# Tuning a minibinder against an Asgard thioesterase

The target is a PaaI family thioesterase from the Asgard group, possibly one domain of the full protein.

Target sequence: MDPKKLKEYAQRDNYFEFMGIQVLDIREGKAKVSLKFENKFMNFFNAGHGGAIYSLADSAFQLACNASADIEIAVALSTNLNHIKKVEVGERLVADAEVIASTRKTSITEINIKNEKEELVAVFRGVAYLKRKKEAA

Starting design: QQINFEELLALLAQLFEDNDDDDDFVIELIEIFQAGDYELFRRAFKEYVEENPEDFEDAREEVEEILEMIEQMIEEQNAQ

Modelled complex:
Amino acid sequence: MDPKKLKEYAQRDNYFEFMGIQVLDIREGKAKVSLKFENKFMNFFNAGHGGAIYSLADSAFQLACNASADIEIAVALSTNLNHIKKVEVGERLVADAEVIASTRKTSITEINIKNEKEELVAVFRGVAYLKRKKEAA
Amino acid sequence: QQINFEELLALLAQLFEDNDDDDDFVIELIEIFQAGDYELFRRAFKEYVEENPEDFEDAREEVEEILEMIEQMIEEQNAQ
Repeated sequence: MDPKKLKEYAQRDNYFEFMGIQVLDIREGKAKVSLKFENKFMNFFNAGHGGAIYSLADSAFQLACNASADIEIAVALSTNLNHIKKVEVGERLVADAEVIASTRKTSITEINIKNEKEELVAVFRGVAYLKRKKEAA
Repeated sequence: QQINFEELLALLAQLFEDNDDDDDFVIELIEIFQAGDYELFRRAFKEYVEENPEDFEDAREEVEEILEMIEQMIEEQNAQ
């Protein structure tokens, strides 16, 4: 999907709005999103909930892997999230996604999640199957 | 089973690399595999290859590699 059109769709996404996920940038094979980790995103130990970190990373992943004009849809097949640092209440995280490898039918996207100090909080990797736009028959 | 999935995905992506008309079928095969219905996968994949023999003439090794993997998965599932 064209990156400009994809950004318009992302601005209307109900889950992004529900979570408060902000789209910072979408380019060919790349996306940046952010989320402020307010109290509602804390777990029992008052650390950023892994589910909220996953939601932020997955949002970046979906935008990045669909961000190409010749892709009709990228279908997520596998995701992996590794936690590195605790997230404190009130921190704003940025998920920075880039497609690092692709074939005609698949792509691998790497997402680095960082805090405002530029410290790596988590790493996410996603694999997608690429349904490309058909050439006119 | 994760290693088998990644290997299967790579084989399917390579086998269908130049065929955009079958993307929905390939996605369906992947969903069948992820559901663990390897016998259905084998049946659907074999039927498709048999119905489109010209599409797979230059890819017989890739087809056989997929079938060998699925046969092994079926044997492991039946041994449980």

The starting design is an 80-residue helical minibinder that lies across the target's strands. From helix 1, Phe5 and Leu9 rest on target Leu77. Helix 2 sets Val26, Ile27 and Ile30 against target Tyr129, and its Gln34 hydrogen-bonds to the Leu77 backbone. Around the start of that helix, the binder's Asp20, Asp23 and Asp24 meet a basic patch formed by the target's Arg104, Lys105 and Lys131.

All structures and binding outcomes here come from computer prediction, not from measurement. Each mutant is built on the running best, initially the starting design, and compared with it.

## The acidic loop and the flanking helices

Swapping in Phe5Tyr and Asp23Asn is predicted to make a weaker binder. Binder Asp23 forms a salt bridge with target Lys105 and a hydrogen bond with Tyr129, and neutral asparagine cannot keep the bridge. Tyrosine also brings a polar hydroxyl to the ring that touches target Leu77. Either could be costly, but the mutant's placement is too uncertain to tell.

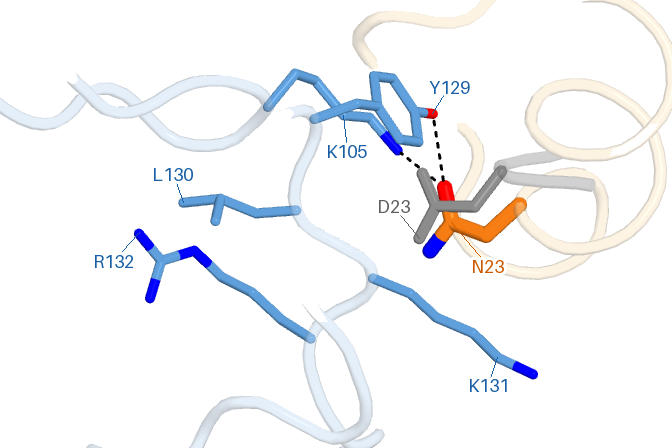
Asp23Asn near target Lys105, Tyr129 and Lys131, with the old side chain gray, the new one orange and target residues blue. These views use one predicted model apiece and draw its polar contacts as dashes; the discussion ignores those that don't recur across predictions.

Asp20Gln weakens predicted binding to the target. This loop aspartate pairs with both Arg104 and Lys105 of the target, whereas glutamine is polar but uncharged. The mutant has no reliable docking, though losing the charge is a plausible cause.

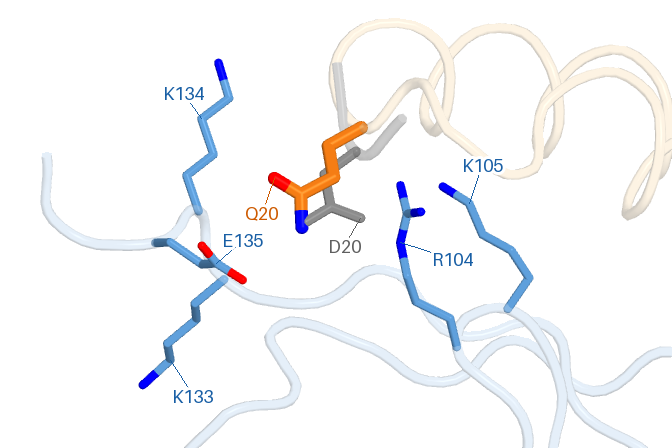
Asp20Gln beside target Arg104, Lys105 and Lys134.

Glu17Asn with Asp20Tyr is expected to weaken binding. Binder Glu17 only grazes target Arg104 and Lys105, while Asp20 bridges to both. The new contacts are uncertain, but removing acids beside a basic patch fits the previous result.

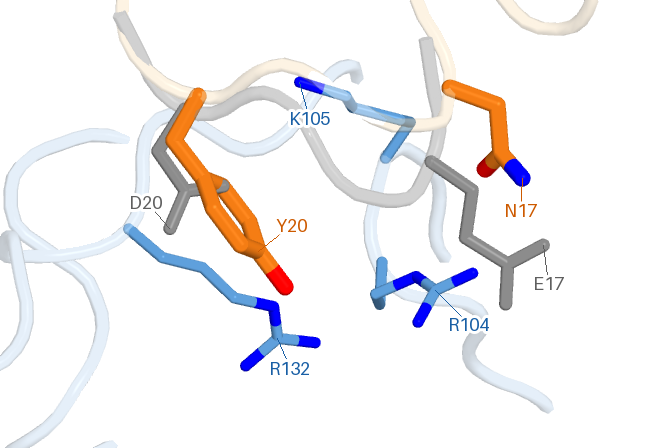
Glu17Asn and Asp20Tyr with target Arg104, Lys105 and Arg132.

Introducing Asp24Trp and Val26Trp lowers the binder's modelled affinity. In helix 2, Asp24 pairs with target Lys131 and Val26 sits against Tyr129. The tryptophans remove a charge and add considerable bulk, and with no dependable model of the complex, those effects cannot be separated.

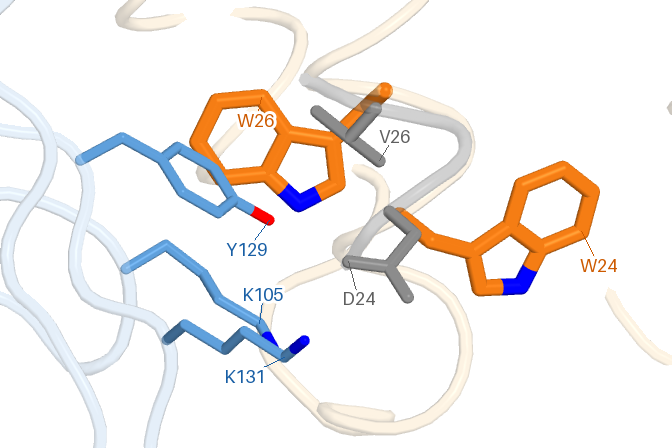
Asp24Trp and Val26Trp, laid onto the earlier design's pose, near target Lys105, Tyr129 and Lys131.

Glu17Tyr with Ile27Glu greatly weakens predicted binding to the target. Binder Ile27 offers a hydrocarbon surface to target Tyr129, and a carboxylate there may be costly to shield from water. However, the loop also loses the acid at position 17, and the mutant's position is unresolved.

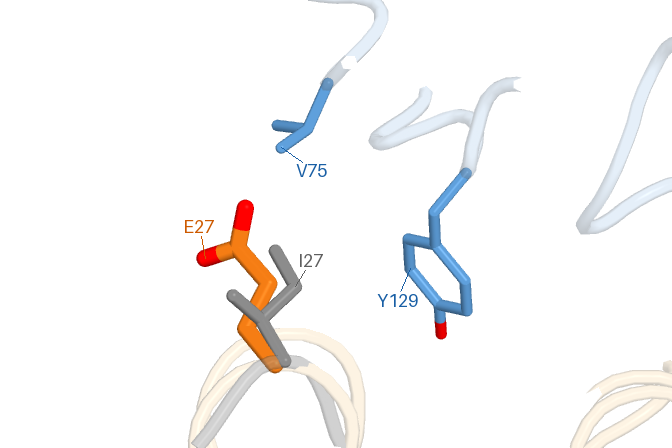
Ile27Glu, laid onto the earlier design's pose, beside target Val75 and Tyr129.

Val26Tyr alone is computed to weaken binding. A compact side chain against target Tyr129 becomes a large aromatic one. The complex cannot be modelled with confidence, but the result suggests that tyrosine fits this spot less well than valine.

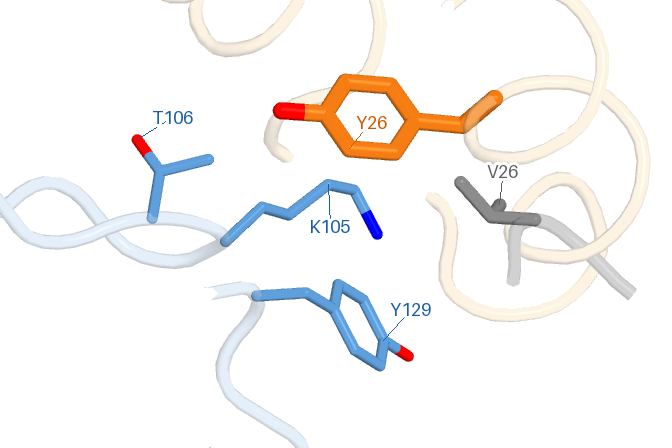
Val26Tyr among target Lys105, Thr106 and Tyr129.

Swapping in Asp23Glu and Val26Gln is predicted to leave a much weaker binder. Glutamate keeps the charge but lengthens a side chain that touches target Lys105, Tyr129 and Lys131, while glutamine puts a polar group where valine meets Tyr129. Either might disturb the fit, and no clear binding arrangement emerges. The starting design remains the running best.

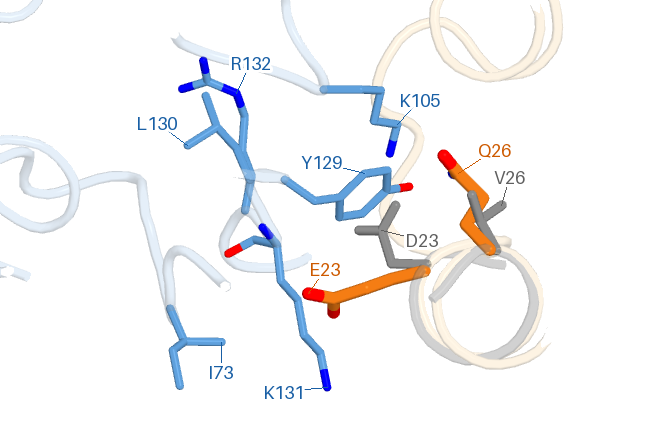
Asp23Glu and Val26Gln, laid onto the earlier design's pose, with target Lys105, Tyr129 and Lys131.

## Helix 1 and its neighbors

Ala10Leu greatly strengthens predicted binding to the target. The alanine in helix 1 makes no lasting contact, but leucine reaches target Thr106. Elsewhere, binder Glu6 gains contact and a hydrogen bond with target Ser78, binder Ala13 settles against Tyr129, and Phe5 leaves Leu77. The longer hydrophobic side chain probably fills spare room and reseats the helix. This mutant becomes the running best.

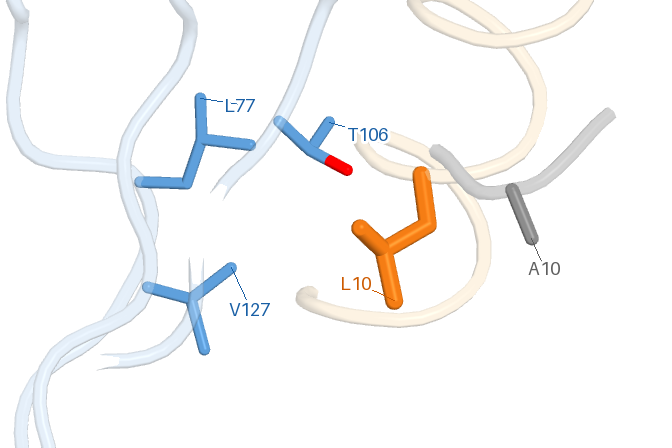
Ala10Leu with target Leu77, Thr106 and Val127.

Asp24Trp with Val26Ile sharply weakens computed binding. Isoleucine is only a little larger than the valine against target Tyr129, but tryptophan again removes the acid paired with Lys131. Asp24Trp is thus suspect, although it never appears alone and this mutant's contacts are uncertain.

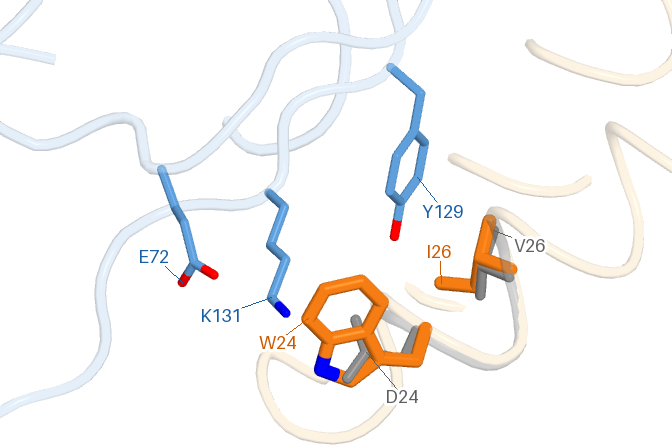
Asp24Trp and Val26Ile, laid onto the earlier design's pose, near target Tyr129 and Lys131.

Putting in Glu6Asp and Glu17Trp is expected to give a far weaker binder. In the running best, Glu6 hydrogen-bonds to target Ser78 and forms a salt bridge with Arg125, and the shorter aspartate may not reach them. Tryptophan meanwhile replaces an acid that brushes target Arg104 and Lys105. Without a trustworthy docking, both explanations remain open.

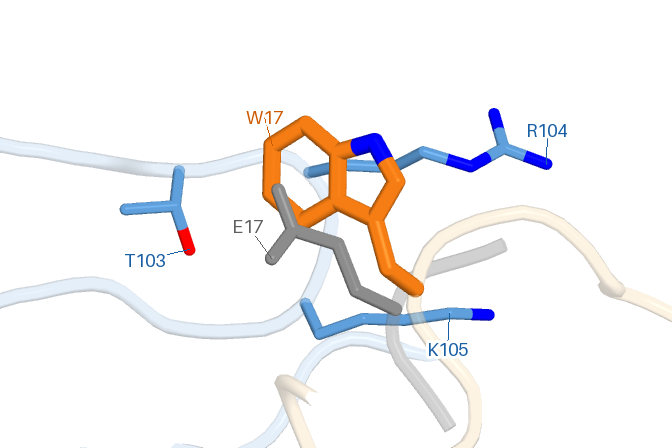
Glu17Trp beside target Thr103, Arg104 and Lys105.

## Helices 3 and 4

Tyr38Phe with Met73Leu strengthens predicted binding to the target. These binder positions, in helices 3 and 4 respectively, have no persistent target contact before or after, so contacts do not explain the gain. Dropping a hydroxyl and replacing a flexible methionine might improve the binder's own packing. Both mutations join Ala10Leu in the running best.

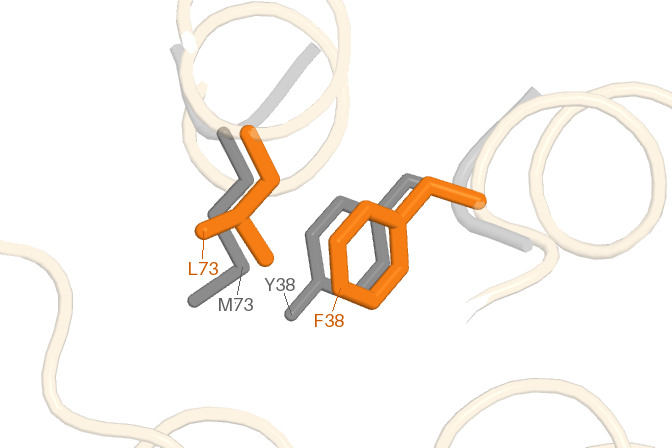
Tyr38Phe and Met73Leu, with no target residue close enough to draw.

Glu64Ala has essentially no effect on modelled binding. Neither side chain at this helix 4 position engages the target, so this acid appears dispensable. The mutation is not kept.

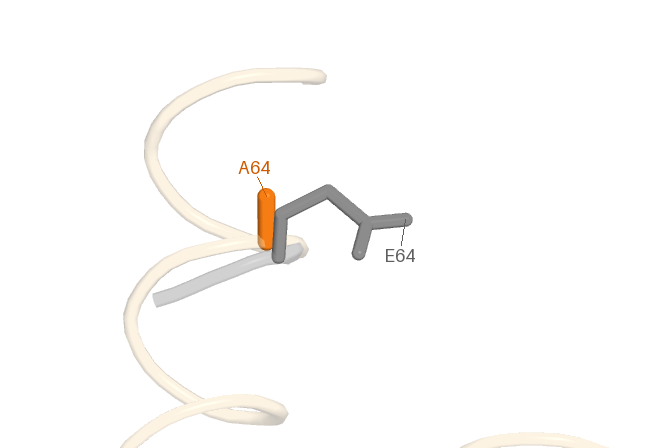
Glu64Ala, with no target residue in range.

Swapping in Glu51Lys is predicted to leave about as good a binder, and the running best stands. The charge in helix 3 reverses, but neither residue holds on to the target. Charge seems to matter mainly where it has a partner.

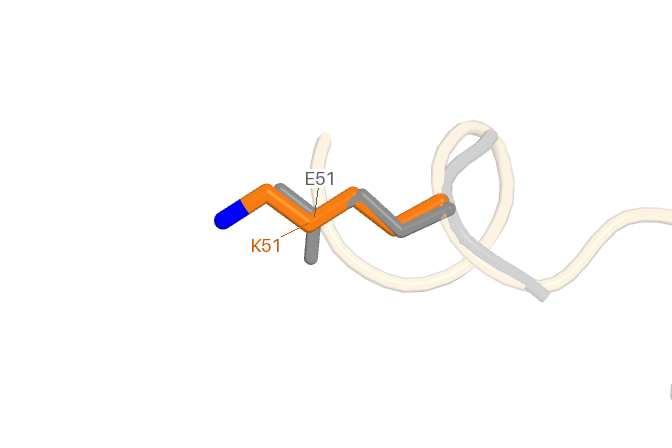
Glu51Lys, with no target residue near enough to show.

## Around the rim of the interface

Gln2Asn with Asn19Ser leaves predicted binding to the target about the same, and is set aside. Binder position 2 stays clear of the target. Position 19 hydrogen-bonds to target Lys105 through its own backbone, which serine does just as asparagine does.

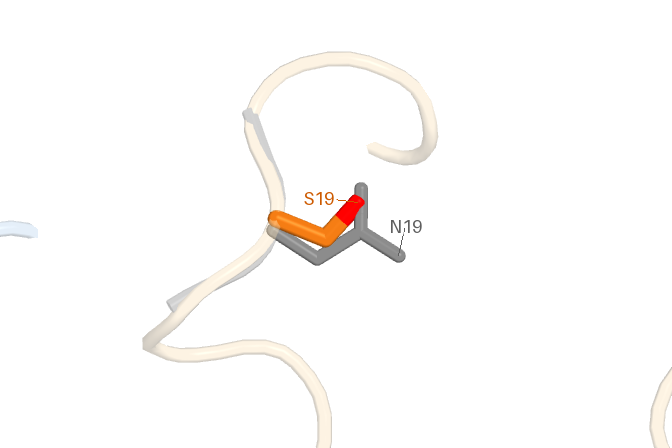
Asn19Ser, with no target residue close enough to draw.

Phe5Glu with Gln34His has little effect on computed binding and is not adopted. Binder Phe5 has been out of contact since Ala10Leu, and glutamate stays out too. Histidine preserves Gln34's hydrogen bonding to the backbone of target Ala76 and Leu77, and adds packing against Leu77 with no evident net benefit.

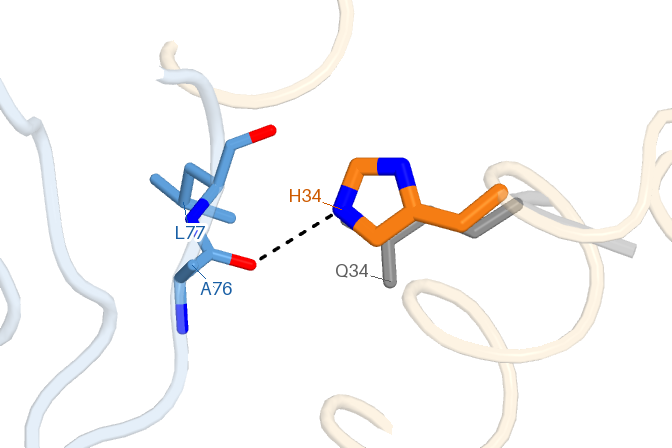
Gln34His beside target Ala76 and Leu77.

Introducing Gln14Arg gives a binder of similar predicted strength, so the running best holds. Although it lies in helix 1, neither glutamine nor arginine finds a stable partner on the target.

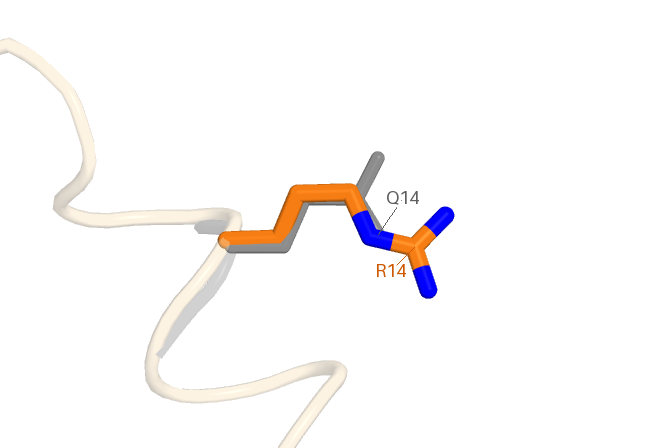
Gln14Arg, with no target residue in range.

Gln2Asn with Phe5Glu leaves modelled binding to the target roughly unchanged, and is not carried forward. Neither binder position contacts the target before or after. Leu10 does lose its contact with target Thr106, which hints that the benefit of leucine extends beyond that one interaction.

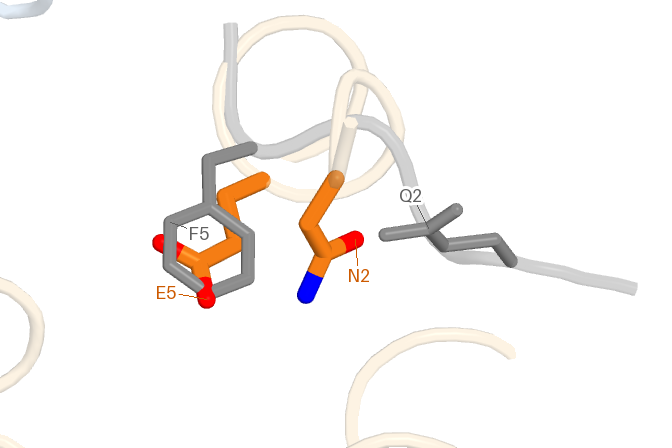
Gln2Asn and Phe5Glu, with the old binder laid onto the new pose and no target residue near enough to draw.

Phe16Leu with Asp21Thr is predicted to weaken binding substantially. Binder position 16, in helix 1, skims target Lys105 with either side chain, but threonine in the loop loses Asp21's salt bridge to Lys134. Binder Glu6 also loses its bridge to Arg125, while Glu17 and Gln34 lose hydrogen bonds to the backbones of Arg104 and Leu77, respectively. Such scattered losses suggest that the binder shifts, and either mutation could be responsible.

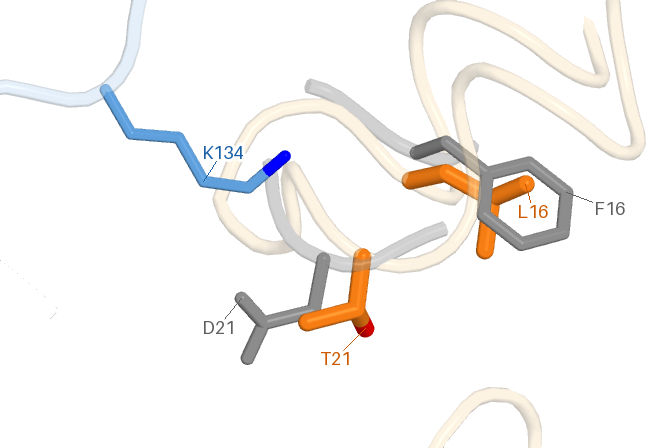
Phe16Leu and Asp21Thr with target Lys134.

## The whole interface

The best design overall carries Ala10Leu, Tyr38Phe and Met73Leu. It has a confidently modelled interface and is predicted to bind far better than the starting design.

Final design: QQINFEELLLLLAQLFEDNDDDDDFVIELIEIFQAGDFELFRRAFKEYVEENPEDFEDAREEVEEILEMIEQLIEEQNAQ

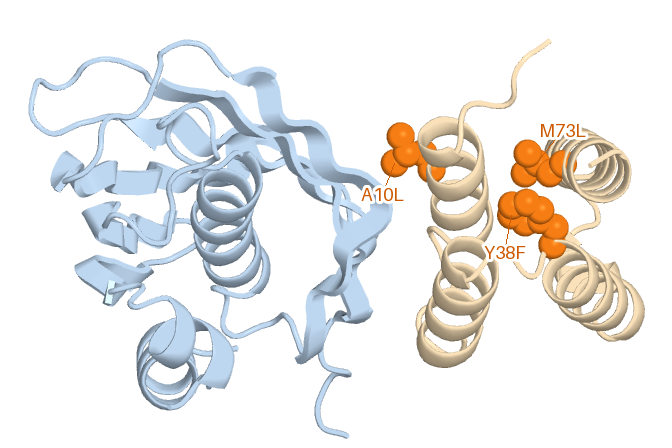
The final complex, with the target pale blue, the binder pale orange and side chains that differ from the start as orange spheres.

## What this target wants from a binder

The predictions favor an aliphatic surface over the target's Leu77, Thr106 and Tyr129, supplied by binder Leu9, Leu10, Ala13, Val26, Ile27 and Ile30. Position 10 does much better with leucine than alanine, while position 26 prefers valine to tyrosine. Away from the target, Phe38 and Leu73 are favored as a pair.

Around this center, the predictions favor acids facing the target's basic residues: Glu6 for Arg125, Asp20 for Arg104 and Lys105, Asp21 for Lys134, Asp23 for Lys105, and Asp24 for Lys131. Only Asp20 is tested alone, so the case for the others is less direct. Position 34 accepts glutamine or histidine to hydrogen-bond with the target's backbone.

The changes to avoid, on these predictions, are neutralizing those acids, altering the reach of Glu6 or Asp23, and putting bulky or polar side chains at positions 26 and 27. Positions 2, 5, 14, 19, 51 and 64 tolerate the substitutions tried on the improved design but show no gain.